# A nanobody interface on a Bacillota chemotaxis protein

An arginine projects from a helix of our target, a chemotaxis protein from Bacillota, and meets side chains from all three binding loops of a nanobody. Its charged tip can pair with acids, while its long stem offers a surface for nonpolar groups.

Target sequence: MKMDFSKDELAMVYQYAAGTKDDTLAGLKEIVPVIRDRQTREIVESTIRKLDAIPEPECRRFIADTKQHFIQKRDNSIRRRLAEARAQTRTQKPQTKRKQPDRERS

Starting nanobody: EVQLVESGGGLVQPGRSLTLSCAASGFVPFIIEMGWYRQAPGKQRELVAAIVAGRTFYADSVKGRFTISRDNAKNSIYLQMNSLRPEDTALYYCAAEVILGGDKTYWGQGTQVTVSS

Computed backbone of the complex, before any changes:
Amino acid sequence: MKMDFSKDELAMVYQYAAGTKDDTLAGLKEIVPVIRDRQTREIVESTIRKLDAIPEPECRRFIADTKQHFIQKRDNSIRRRLAEARAQTRTQKPQTKRKQPDRERS
Amino acid sequence: EVQLVESGGGLVQPGRSLTLSCAASGFVPFIIEMGWYRQAPGKQRELVAAIVAGRTFYADSVKGRFTISRDNAKNSIYLQMNSLRPEDTALYYCAAEVILGGDKTYWGQGTQVTVSS
Repeated sequence: MKMDFSKDELAMVYQYAAGTKDDTLAGLKEIVPVIRDRQTREIVESTIRKLDAIPEPECRRFIADTKQHFIQKRDNSIRRRLAEARAQTRTQKPQTKRKQPDRERS
Repeated sequence: EVQLVESGGGLVQPGRSLTLSCAASGFVPFIIEMGWYRQAPGKQRELVAAIVAGRTFYADSVKGRFTISRDNAKNSIYLQMNSLRPEDTALYYCAAEVILGGDKTYWGQGTQVTVSS
């Protein structure tokens, strides 16, 4: 098994990220009993094992970096989707409001 | 799997308020984003509001009038819709985004909001 985290495992680190290794592991361990799907449970258990293998302070740095990366991706995606909605609204209605005044008298 | 159940739509007069609700079940621990979309007749579905880790985002057309919120105990989000306008008329969908085996978005069936005199 490679020490690299899969995309799904990184998502679990992001979702349960806390300020320390121990707090993050506690959150992940707490949800294991409520997971019904075997494949999903195995992903979370693998995430726990891989995080546990990283010593502090390296682990908390890894958790923080993972969290920041996902937040940035998520925010960019949301802003993109909001910009698409705004562009659609503009094409459906007259859009002279922001444009500089007509040259006729300005 | 994530299942989403919307409620709270209806017919209201301009200037009135409605609260939409969406309850999530299934892979709730893996939901990383929830939000509200709407689709008016003849238009594409558009993002109205989203909530991610306590941070909220709004379309310009609803900013200051709509508020998204989350109740973690009930695995639910809400959309408080104030000062409703005829142009808010649409089918409103709850959406949840899950990262598991790739990005996947789950959709509710939608709840109709109609704003008319």

That arginine is the target's R74. Numbering runs sequentially along each chain, without an antibody scheme. Every structure and binding effect here is computed, and nothing has been measured. Each trial makes replacements in the working design, the best nanobody so far.

## Around the target's R74

Trial 1 is R55H/E97W. The binder's R55 forms a salt bridge with the target's D75, and its E97 forms one with the target's R74. The variant is expected to be a much weaker binder. No reliable bound arrangement emerges, plausibly because both charge pairs disappear as a bulky ring arrives.

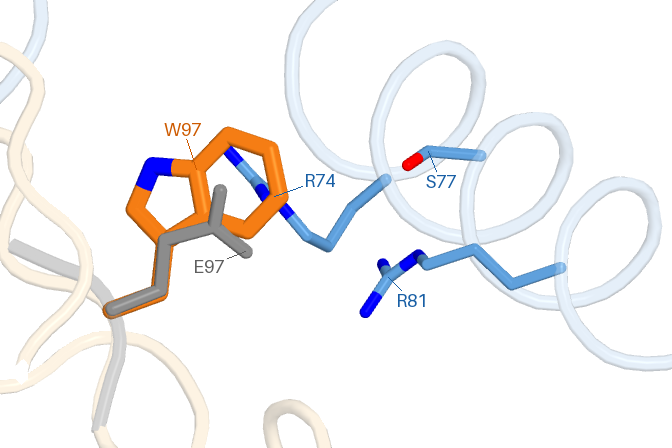
E97W overlaid on the earlier pose, with the old side chain gray, the new one orange, and target residues R74, S77 and R81 blue. In every panel, a dashed line is a polar contact in that particular model; the text goes by what most predictions agree on, which may be fewer bonds.

Trial 2, I32L/R55S, changes an isoleucine resting against the target's R74 and the arginine paired with its D75. The prediction is a far weaker binder. The nanobody shifts, L32 meets the target's Y14, and S55 only grazes R74, from which the binder's E33 separates. Lost salt bridges are a likely cost.

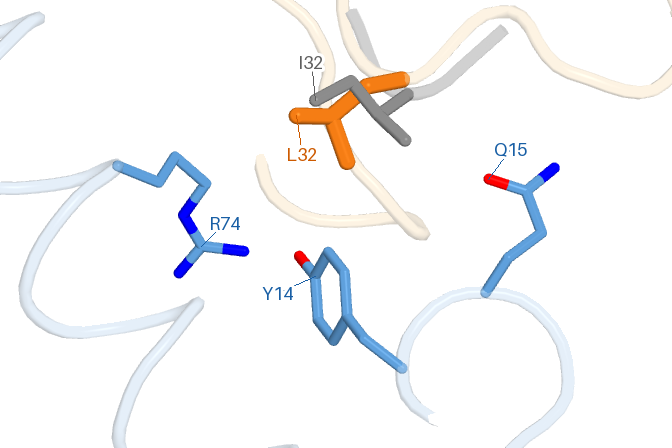
I32L beside the target's Y14, Q15 and R74.

In trial 3, I32P/G101A replaces that same isoleucine and a glycine whose backbone hydrogen-bonds to the target's D8. A weaker binder is expected. A101 keeps the bond, and P32 lies against the target's Y14 and Q15. The binder's F30, however, leaves the target's I31 and I35, suggesting that proline distorts CDR1, the first binding loop.

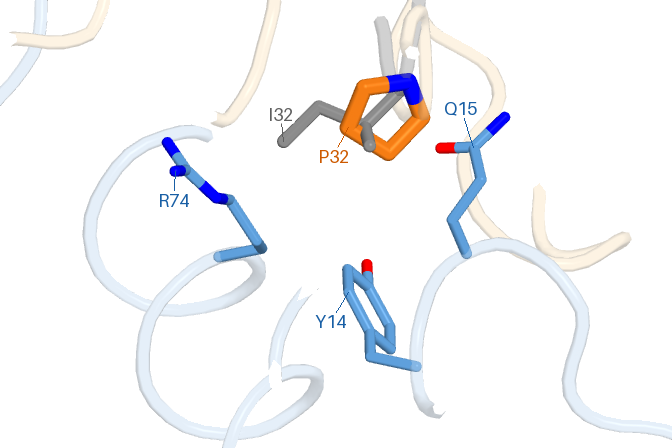
I32P with the target's Y14, Q15 and R74.

## The nonpolar patch and the charged helix

Trial 4 makes F30N/G102D. F30 nestles among the target's M12, I31, I35 and T40, while G102 brushes its D8. This is expected to be a much weaker binder. N30 hardly reaches M12, and D102 finds no lasting partner. A small amide probably cannot cover the greasy surface that the ring does.

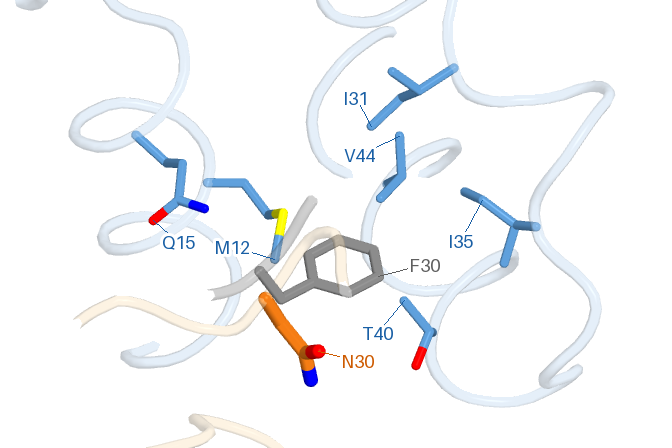
F30N among the target's M12, I31, I35 and T40.

R55E/F57I/L100V follows in trial 5. R55 pairs with the target's D75, F57 covers its D75 and I78, and L100 touches its D8. The modelled result is a far weaker binder, with no dependable pose. Glutamate may repel D75, though the two smaller nonpolar side chains could also contribute.

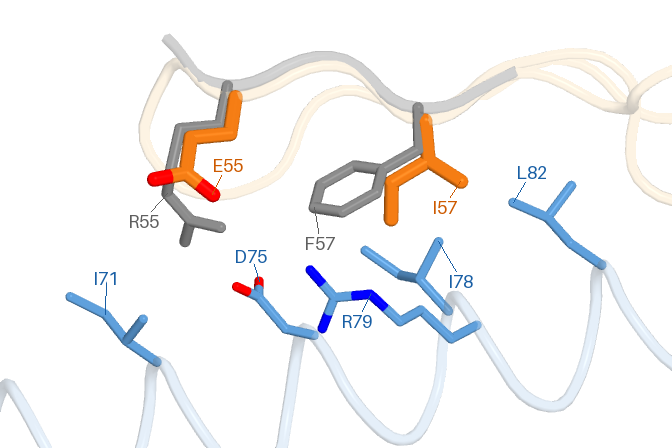
F57I and R55E overlaid on the earlier pose, near the target's I71, D75 and I78.

Trial 6, F30Y/E33D, alters the ring in the nonpolar patch and a glutamate that bridges the target's R74 and R81 while touching its I78. Although both replacements are conservative, a much weaker binder is predicted. Its placement is uncertain, but a hydroxyl may be costly to bury, and aspartate may fall short of the arginines.

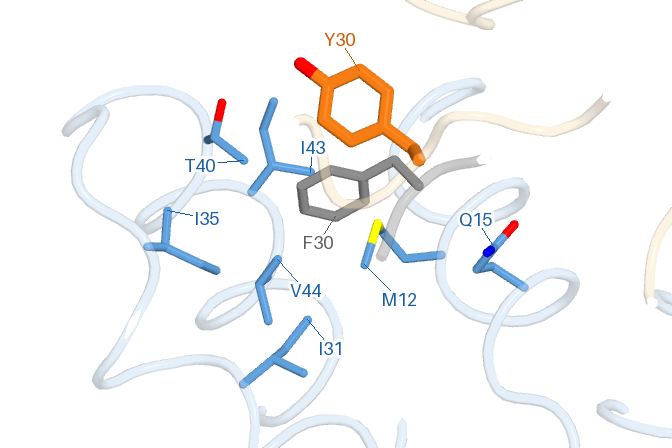
F30Y with the target's M12, I31, I35 and T40.

Trial 7 combines F27L/Y58A/I99Q. F27 and Y58 only skim the target's D37 and L82, respectively, and I99 rests on its A11. The variant is expected to bind about equally well, so the working design stays. The pose shifts, L27 has no regular contact, A58 still skims L82, and Q99 still meets A11. These positions appear fairly tolerant.

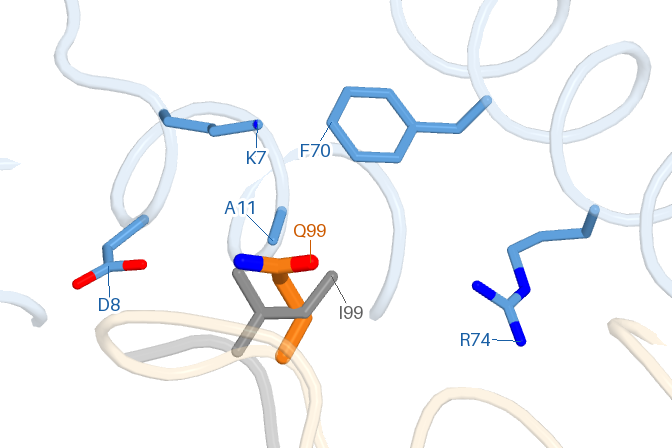
I99Q near the target's D8, A11 and F70.

Trial 8, P29A/F30S/I31T, changes F30 and its neighbors. The binder's P29 hydrogen-bonds through its backbone to the target's Q15 and Y16, as the binder's I31 does to Q15. A far weaker binder is expected, and it cannot be placed with confidence. Losing the ring is a plausible cause, as in trial 4, but is not isolated.

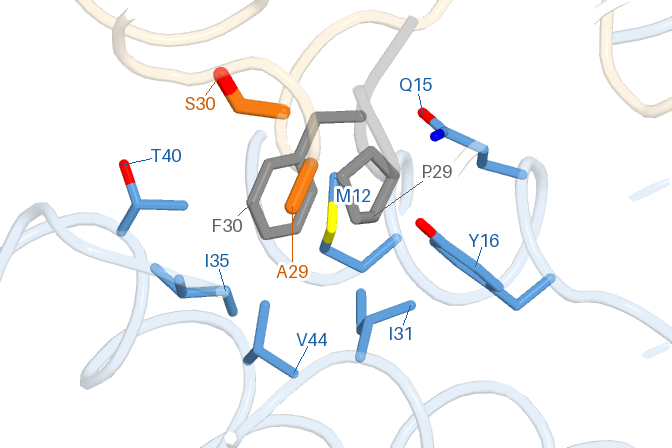
F30S and P29A beside the target's M12, Q15, Y16 and I35.

## Where the loops meet the target's Y14, Y16 and I43

In trial 9, V52S/G101L replaces a valine lying against the target's R74 and the glycine bonded to its D8. This variant is expected to be a stronger binder and becomes the working design. S52 hydrogen-bonds to the target's Y14, while L101 keeps the backbone bond and reaches the target's Q39 and I43. Either addition could explain the gain, which comes even though the binder's E97 loses its bridge to R74.

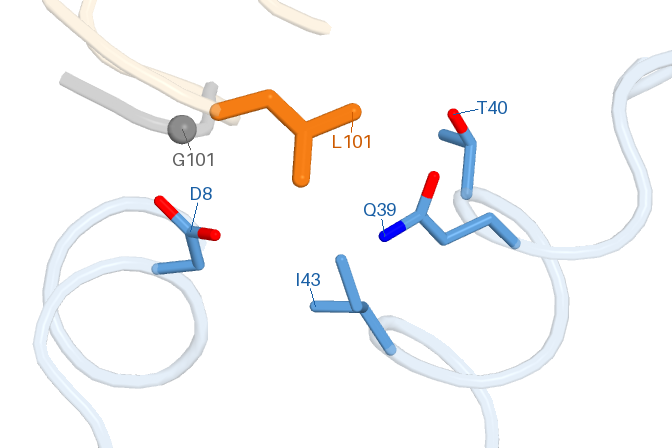
G101L with the target's D8, Q39, T40 and I43.

Trial 10 is F30Y/S52D/R55Y, at positions contacting the target's nonpolar patch, its Y14, and its I71 and D75, respectively. The prediction is a much weaker binder. With no trustworthy pose, the cause is unclear, but the variant repeats the tyrosine of trial 6 and removes D75's partner while adding an acid nearby.

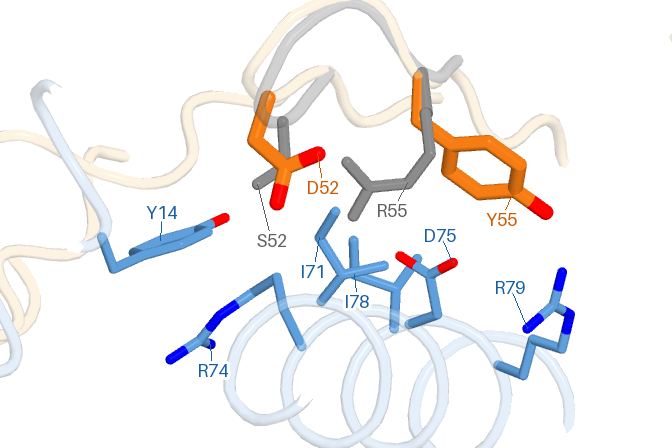
R55Y and S52D overlaid on the earlier pose, near the target's Y14, I71, R74 and D75.

Trial 11 introduces P29L/I99L. Besides its backbone bonds, P29 now touches the target's I31, and I99 sits against the target's A11 and F70. A stronger binder is expected, and both leucines carry forward. L29 keeps proline's contacts, L99 retains only F70, and the binder's I32 gains the target's Q15. These small differences do not clearly explain the improvement.

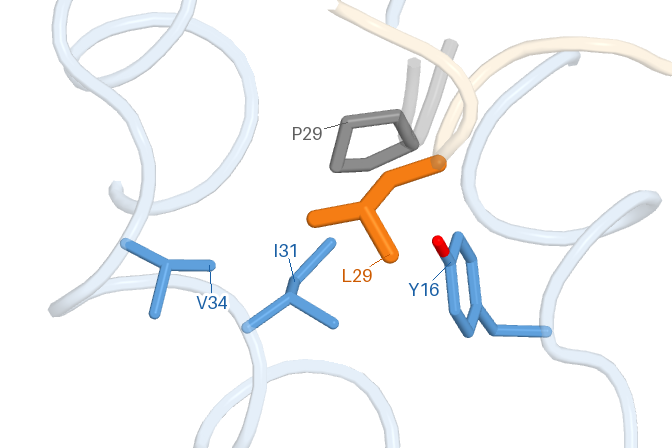
P29L beside the target's Y16, I31 and V34.

Trial 12, L29F/I31Y, puts aromatics at two binder positions whose backbones bond to the target's Q15, with L29 also contacting the target's Y16 and I31. This is predicted to be a far weaker binder. No convincing complex forms, perhaps because large rings on both sides of F30 crowd the loop.

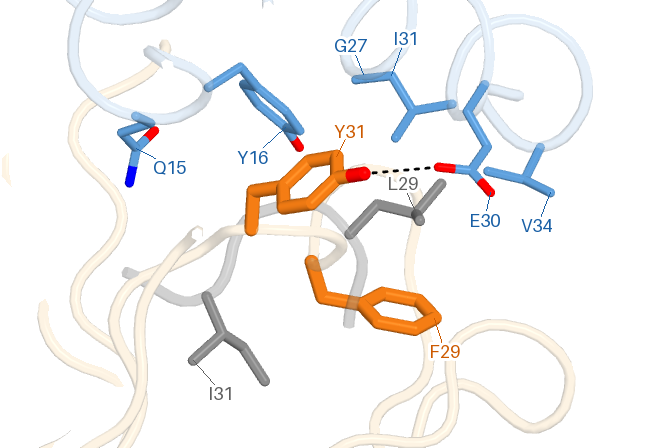
L29F and I31Y near the target's Q15, Y16, I31 and V34.

## Along the target's helix from F70 to R81

Trial 13 makes E33D/S52G. E33 bridges the target's R74 and R81, while S52 now only brushes its Y14, R74 and I78. A much weaker binder is expected, without a reliable pose. E33D is shared with trial 6, hinting that the acid's reach matters, though glycine could also loosen CDR2.

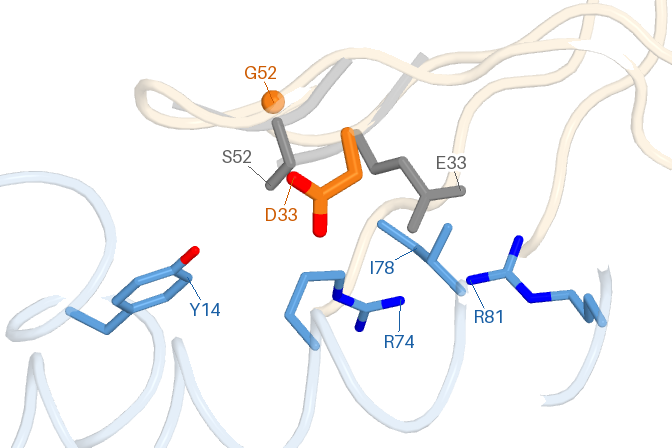
E33D and S52G overlaid on the earlier pose, with the target's Y14, R74, I78 and R81.

In trial 14, R55D/L99E places acids where the binder touches the target's I71, D75 and F70. The modelled outcome is a far weaker binder. In a shifted pose, E99 contacts the target's A11 and F70 and pairs with its K73. But D55 has no stable partner, and the binder's E33 and Q44 lose their bonds to the target's R74 and Q88. The new salt bridge apparently cannot compensate.

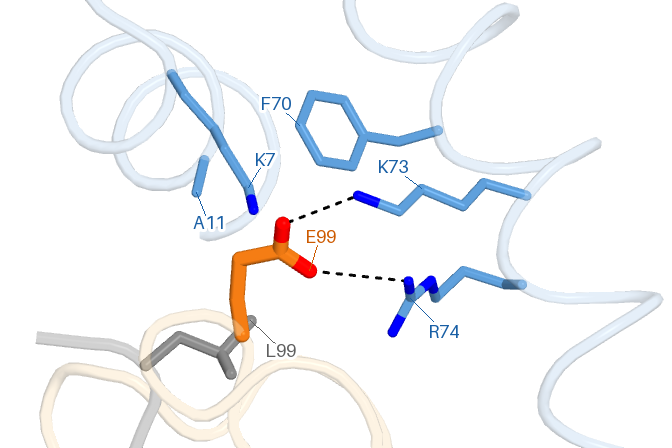
L99E beside the target's A11, F70 and K73.

Trial 15 is A53G/L100I/D103E. A53 has no consistent contact, L100 lies against the target's D8, M12, T40 and I43, and D103 grazes its K7. The variant is expected to be a stronger binder, and all three replacements enter the working design. The pose shifts: G53 stays free, I100 keeps M12 and T40, and E103 forms a salt bridge with the target's R74. The binder's F27 and F30 also gain the target's I35 and Y16, respectively, although CDR1 loses its backbone bonds to Q15. Glutamate's longer reach may help, but its effect is not isolated.

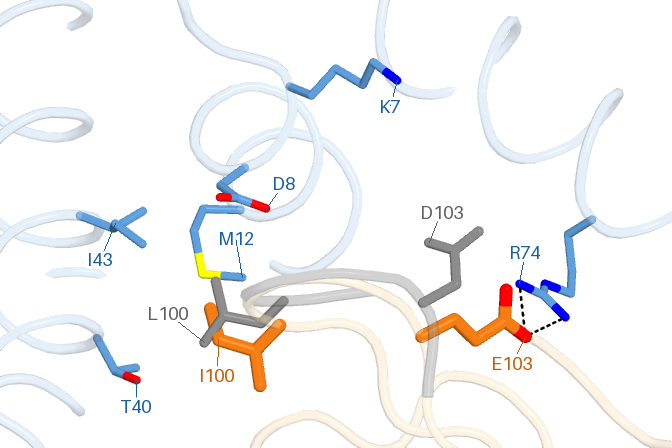
L100I and D103E with the target's K7, M12, T40 and R74.

Trial 16 makes S52Y/F57L/I100L. S52 lightly touches the target's Y14, R74 and I78, F57 covers its D75 and I78, and I100 meets its M12 and T40. A much weaker binder is predicted. Y52 lies along the helix and hydrogen-bonds to D75, L57 contacts the target's I78 and R79, and L100 reaches its D8, T40 and I43. Yet the nanobody moves, undoing the recent F27 and F30 gains, so local contacts may come at the expense of overall fit.

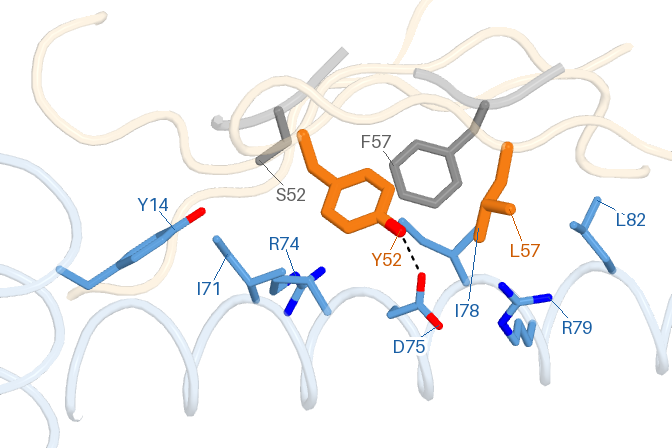
F57L and S52Y near the target's R74, D75, I78 and R79.

## The whole interface

The best design comes from trial 15 and carries P29L/V52S/A53G/I99L/L100I/G101L/D103E. It is expected to be a much stronger binder than the starting nanobody, and its interface is modelled with confidence.

Final nanobody: EVQLVESGGGLVQPGRSLTLSCAASGFVLFIIEMGWYRQAPGKQRELVAAISGGRTFYADSVKGRFTISRDNAKNSIYLQMNSLRPEDTALYYCAAEVLILGEKTYWGQGTQVTVSS

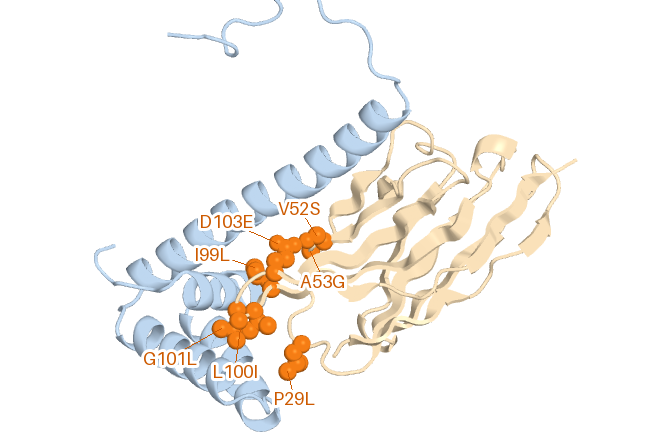
The final complex, with the target pale blue, the binder pale orange, and side chains that differ from the start as orange spheres.

The predictions favor a binder that covers the target's nonpolar patch with phenylalanine at position 30, supported by leucine at 29. They also favor aliphatic side chains at binder positions 99 to 101, reaching the target's A11, F70, M12, T40 and I43.

Along the charged helix, they favor complementary charges with enough reach: binder E33 for the target's R74 and R81, E103 for its R74, E97 for its R81, and R55 for its D75, with F57 covering its I78. The binder's framework adds Y37 and D60, bonded to the target's R81 and R86, though no trial tests them.

The predictions disfavor variants with polar replacements at binder position 30, a shorter acid at 33, loss of R55 or F57, leucine or proline at 32, or added aromatic bulk at 29, 31 and 52. Because every trial combines replacements, these preferences are inferences, best supported at positions 30 and 55, where the pattern recurs most often.